The target is human calsequestrin-2, the calcium storage protein of heart muscle: LNFPTYDGKDRVVSLSEKNFKQVLKKYDLLCLYYHEPVSSDKVTQKQFQLKEIVLELVAQVLEHKAIGFVMVDAKKEAKLAKKLGFDEEGSLYILKGDRTIEFDGEFAADVLVEFLLDLIEDPVEIISSKLEVQAFERIEDYIKLIGFFKSEDSEYYKAFEEAAEHFQPYIKFFATFDKGVAKKLSLKMNEVDFYEPFMDEPIAIPNKPYTEEELVEFVKEHQRPTLRRLRPEEMFETWEDDLNGIHIVAFAEKSDPDGYEFLEILKQVARDNTDNPDLSILWIDPDDFPLLVAYWEKTFKIDLFRPQIGVVNVTDADSVWMEIPDDDDLPTAEELEDWIEDVLSGKIN

Our starting binder is this nanobody: QVQLQESGGGLVQAGGSLRLSCTTSGFQLDSYAFSWFRQAPGEEREFVGAISWRGSTTDYADSVKGRFTISRDNAKNTFYLQMNSLKTEDTAVYYCAKSRYQYQDQEPSEYDYWGQGTQVTVSS

Let's look at the site. The binder's CDR1 lies against target Asp98 to Thr100, CDR2 follows target Lys82 to Asp87, and CDR3 reaches a patch where target Phe20, Leu24 and Leu84 sit among lysines. Numbering is sequential along each chain, with no antibody scheme. Every structure and binding outcome here comes from computational prediction rather than measurement.

## Step 1: Q102L

We begin in CDR3 with Q102L. The binder's glutamine rests against target Leu95, Asp98 and Arg99 and hydrogen bonds to the backbone of Gly97.

Predicted affinity is lower, so the start remains the running best. Leucine touches target Leu84 and Leu95, but that hydrophobic contact apparently cannot repay the lost hydrogen bond.

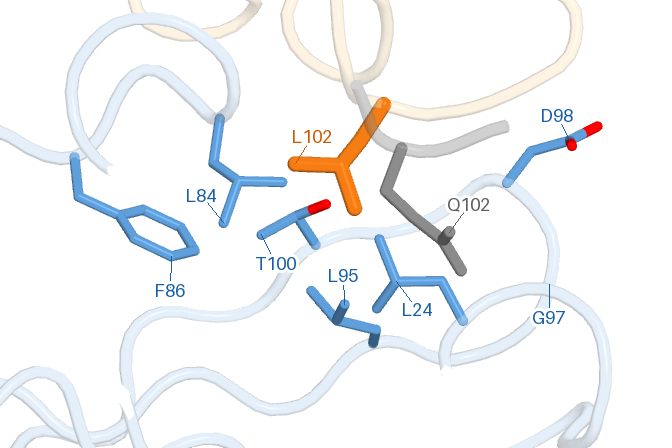
Q102L near target Leu84, Leu95, Gly97 and Asp98, with the old side chain gray, the new one orange and target residues blue. In every panel, a dashed line is a polar contact in that particular model; a bond that most other predictions lack is treated as absent in the text.

## Step 2: R54G

Over in CDR2, R54G removes an arginine that forms a salt bridge with target Glu102.

Predicted affinity is about the same, and the edit is set aside. Glycine makes no lasting contact, while binder Trp53 now touches target Glu102. The bridge seems to contribute little on balance.

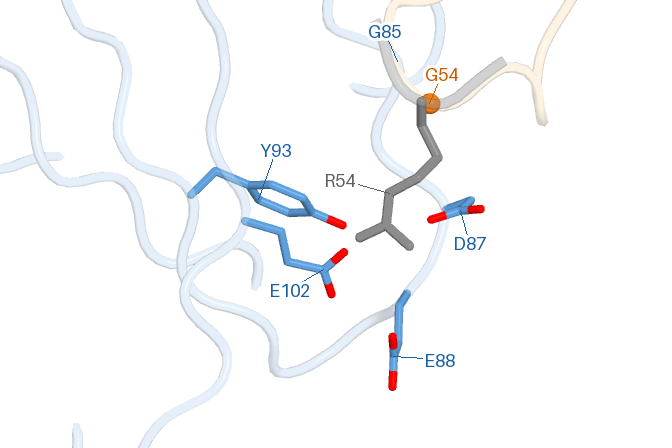
R54G beside target Gly85, Asp87 and Glu102.

## Step 3: S31Q

S31Q lengthens a CDR1 serine that touches target Arg99 and shares a backbone hydrogen bond with Thr100.

This probably lowers predicted affinity, so serine stays. Glutamine preserves the backbone bond but loses the Arg99 contact, and its extra length appears to find no partner.

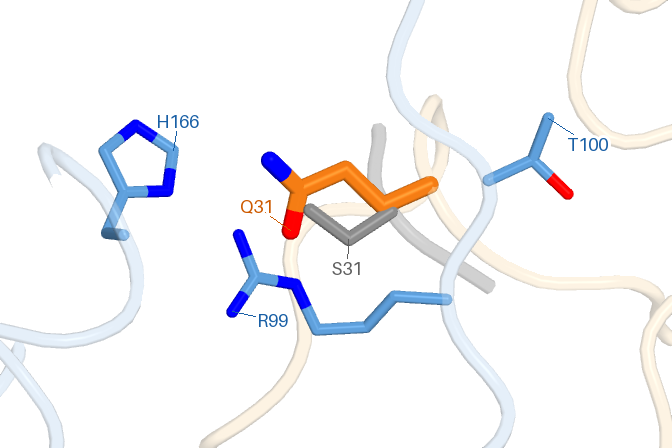
S31Q with target Arg99, Thr100 and His166.

## Step 4: R54S

Back at binder Arg54, still paired with target Glu102, the edit is R54S.

Predicted affinity is higher, and we have a new running best. Serine hydrogen bonds to the backbone of target Gly85, and binder Thr57 gains a bond to the backbone of target Lys82. Since glycine made no difference, the benefit likely comes from the short hydroxyl side chain rather than simply from removing arginine.

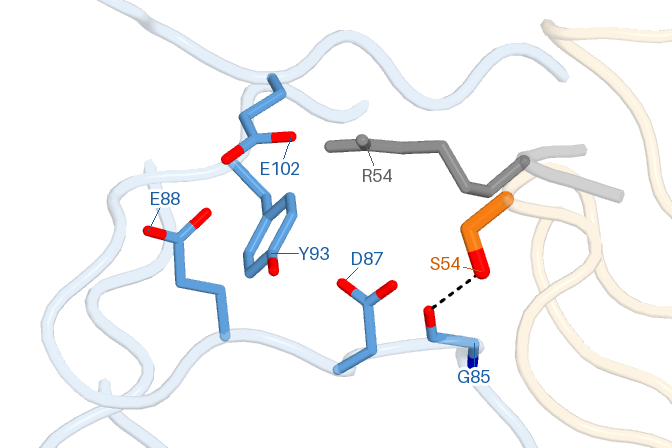
R54S beside target Gly85, Asp87 and Glu102.

## Step 5: R100K

R100K exchanges one positive residue for another in CDR3, where the arginine only grazes target Asp98.

There is no real change in predicted affinity, and arginine stays. Lysine is just as marginal a partner for Asp98, which may explain the indifference.

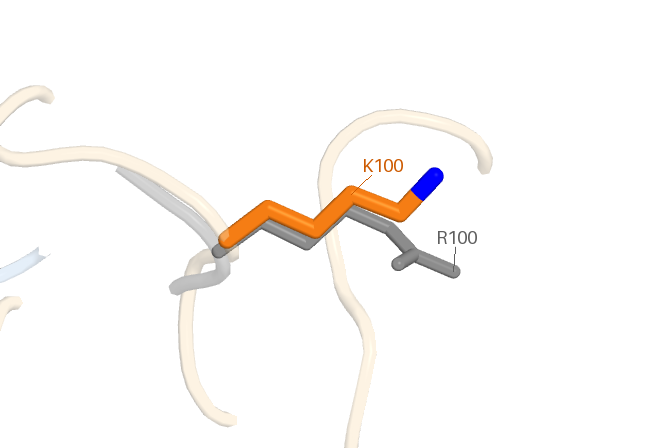
R100K, with no target residue near enough to draw.

## Step 6: Q28R

Now Q28R puts a charge into CDR1, replacing a glutamine that leans on target His166.

Predicted affinity holds about level, so the running best stands. Yet arginine forms salt bridges with target Asp98, Glu162, Glu165 and Glu212. It also approaches the positive target Arg99, and binder Gly26 and Tyr32 lose contacts, so gains and costs may cancel.

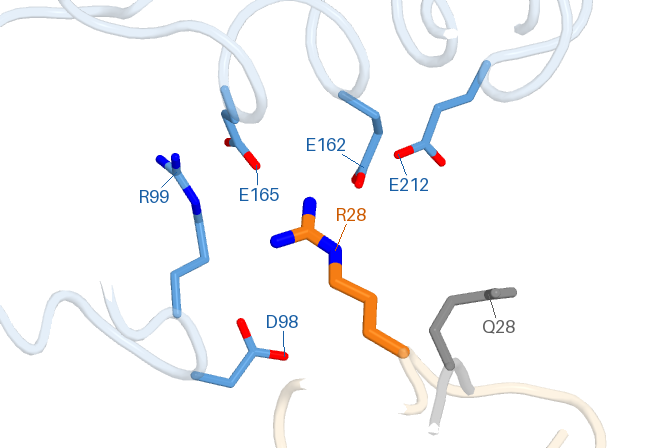
Q28R among target Asp98, Arg99, Glu162, Glu165 and Glu212, with the old binder overlaid on the new pose.

## Step 7: G26Y and D105Y

Two tyrosines arrive together, G26Y in CDR1 and D105Y in CDR3. The glycine's backbone hydrogen bonds to target Glu213, and the aspartate forms a salt bridge with target Lys21.

The pair gives lower predicted affinity, and neither edit is kept. The binder shifts, with its Tyr26 against target Lys158, Ala159 and Glu162. Its Tyr105 touches target Lys21 and Lys25 and bonds to the Lys21 backbone. Both original interactions disappear, as does binder Ser54's hydrogen bond. Those losses may explain the drop, but we cannot assign it to either edit.

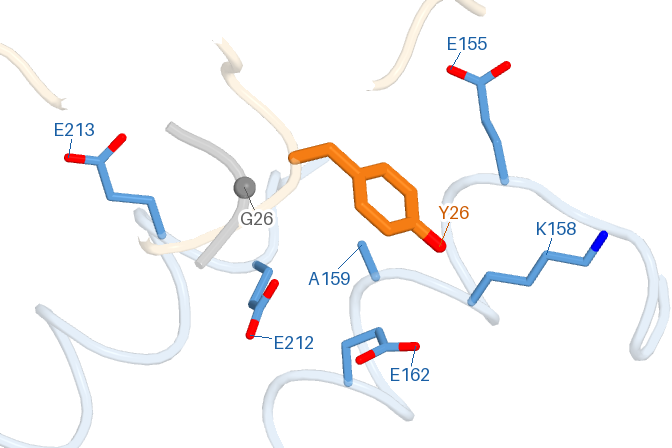
G26Y near target Lys158, Ala159, Glu162 and Glu213.

## Step 8: Q28K and S31R

Q28K and S31R add two positive charges to CDR1. Beforehand, the glutamine touches target His166, and the serine meets target Arg99 and the Thr100 backbone.

Predicted affinity comes out higher, and both edits join the running best. Binder Lys28 forms a salt bridge with target Glu212, and binder Arg31 with target Asp98, despite Arg99 nearby. Asp98 also gains a hydrogen bond from binder Tyr32 while losing its bridge to binder Lys98. Matching two acidic sites plausibly helps, though neither edit can claim the credit alone.

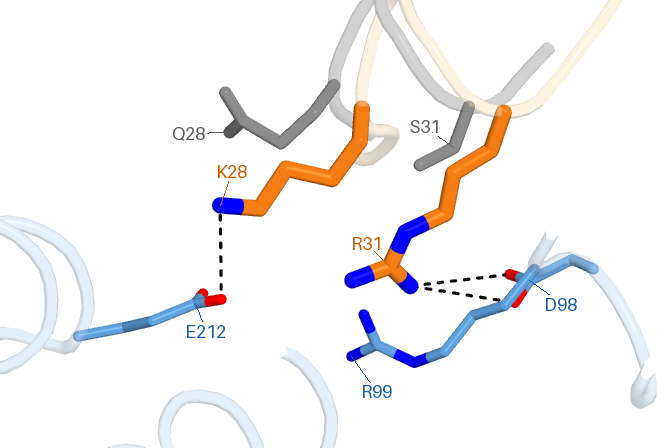
Q28K and S31R with target Asp98, Arg99 and Glu212, the old binder overlaid on the new pose.

## Step 9: Y103W

Y103W enlarges the CDR3 ring that sits on target Phe20, Lys21, Leu24 and Leu84.

Predicted affinity hardly moves, and tyrosine stays. Tryptophan keeps the three hydrophobic partners and trades target Lys21 for Lys25, suggesting that either ring covers this patch adequately.

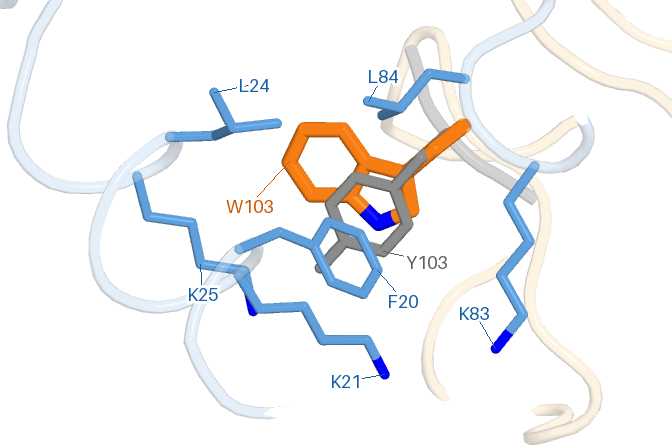
Y103W against target Phe20, Lys21, Leu24, Lys25 and Leu84.

## Step 10: Q104T

Next door, Q104T replaces a glutamine that lies against target Lys83 and hydrogen bonds to it, backbone to backbone.

Predicted affinity is far lower, and the edit is dropped. No reliable pose emerges, so contacts cannot explain why. Threonine branches close to the backbone and might disturb the loop's shape.

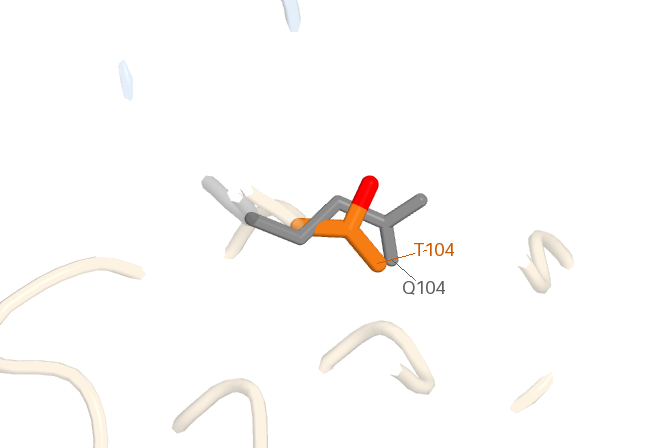
Q104T, with the old binder overlaid on the new pose and no target residue near enough to draw.

## Step 11: Q104F

Take that same glutamine against target Lys83, and consider Q104F.

We get higher predicted affinity, and this becomes the running best. Phenylalanine retains the backbone bond and contacts both target Lys82 and Lys83, while binder Asp105 gains a salt bridge to Lys83. Lysine has a long hydrocarbon stem, which likely gives the ring a useful surface to rest on.

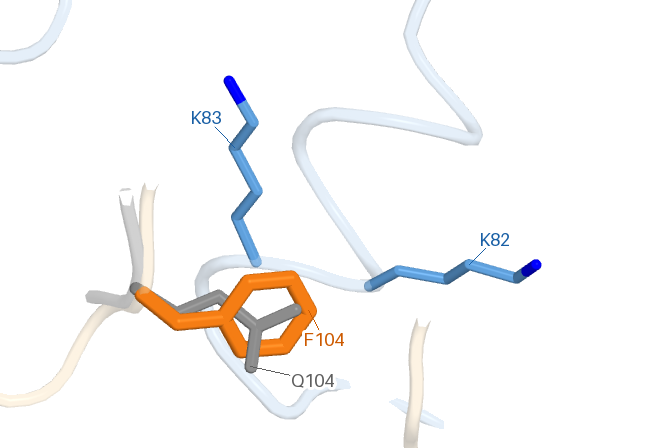
Q104F alongside target Lys82 and Lys83.

## Step 12: Y103V

Y103V puts a small hydrophobic residue in place of the tyrosine, which now touches target Phe20, Lys21, Leu24, Lys83 and Leu84.

The result is much lower predicted affinity, so tyrosine remains. The binder cannot be placed with confidence. Given that tryptophan was tolerated, valine may simply be too small to span the patch.

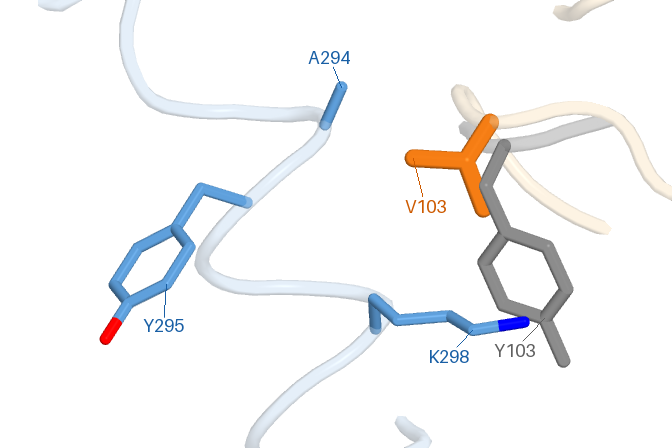
Y103V with target Ala294, Tyr295 and Lys298, the old binder overlaid on the new pose.

## Step 13: R31K

In CDR1, R31K replaces the arginine that bridges to target Asp98 and rests against Arg99.

Predicted affinity is slightly lower, and arginine is retained. Lysine keeps the salt bridge but loses the Arg99 contact, as glutamine did here earlier. That contact may be worth a little despite the like charges.

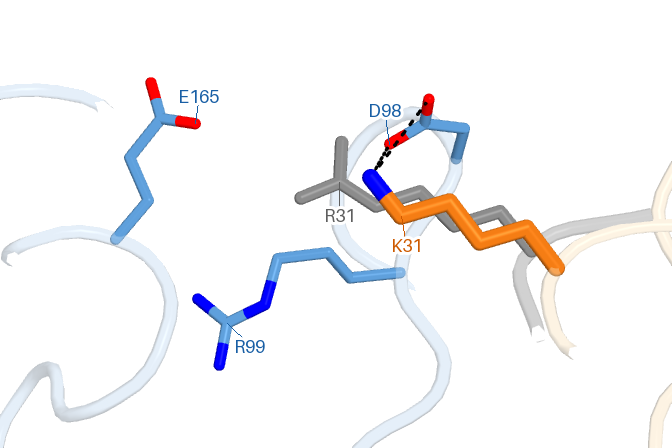
R31K near target Asp98, Arg99 and Glu165.

## Step 14: W53F

W53F changes the CDR2 tryptophan that touches target Thr100 and hydrogen bonds to the backbone of Leu84.

With phenylalanine, predicted affinity is far lower, and the running best is unchanged. There is no dependable pose to inspect. Phenylalanine is smaller and lacks the indole NH, so lost bulk, a lost hydrogen bond or both could be responsible.

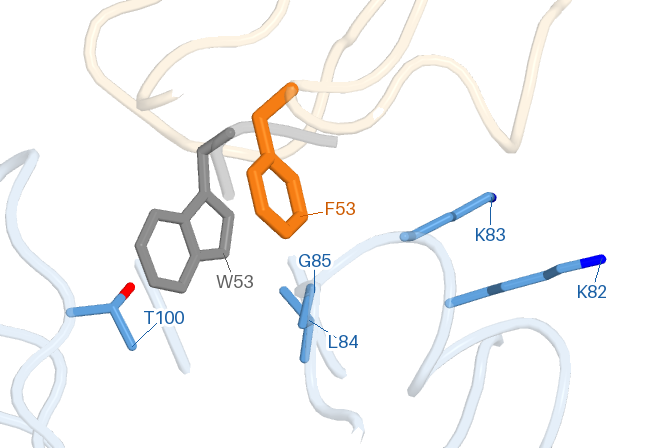
W53F near target Leu84, Gly85 and Thr100.

## What this target wants

The overall best carries Q28K, S31R, R54S and Q104F, and its predicted affinity is far higher than the start's: QVQLQESGGGLVQAGGSLRLSCTTSGFKLDRYAFSWFRQAPGEEREFVGAISWSGSTTDYADSVKGRFTISRDNAKNTFYLQMNSLKTEDTAVYYCAKSRYQYFDQEPSEYDYWGQGTQVTVSS

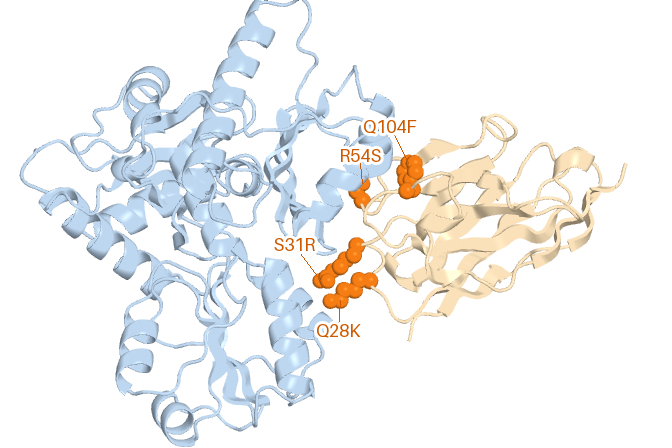
The final complex, with the target pale blue, the binder pale orange and side chains that differ from the start as orange spheres.

So what should we take away? In CDR3, the predictions favor a large aromatic at 103 over target Phe20, Leu24 and Leu84, and phenylalanine at 104 along target Lys82 and Lys83. They also favor side chains that hydrogen bond to the target's backbone: binder Trp53, Ser54 and Gln102. In CDR1, they prefer Lys28 and Arg31 together, facing target Glu212 and Asp98. Binder Asp105 and Glu110 meet target lysines, though neither was tested alone.

The predictions argue against leucine at binder position 102, small branched residues at 103 or 104, phenylalanine at 53, tyrosines together at 26 and 105, and probably glutamine at 31. And as Q28R shows, extra salt bridges alone need not raise predicted affinity.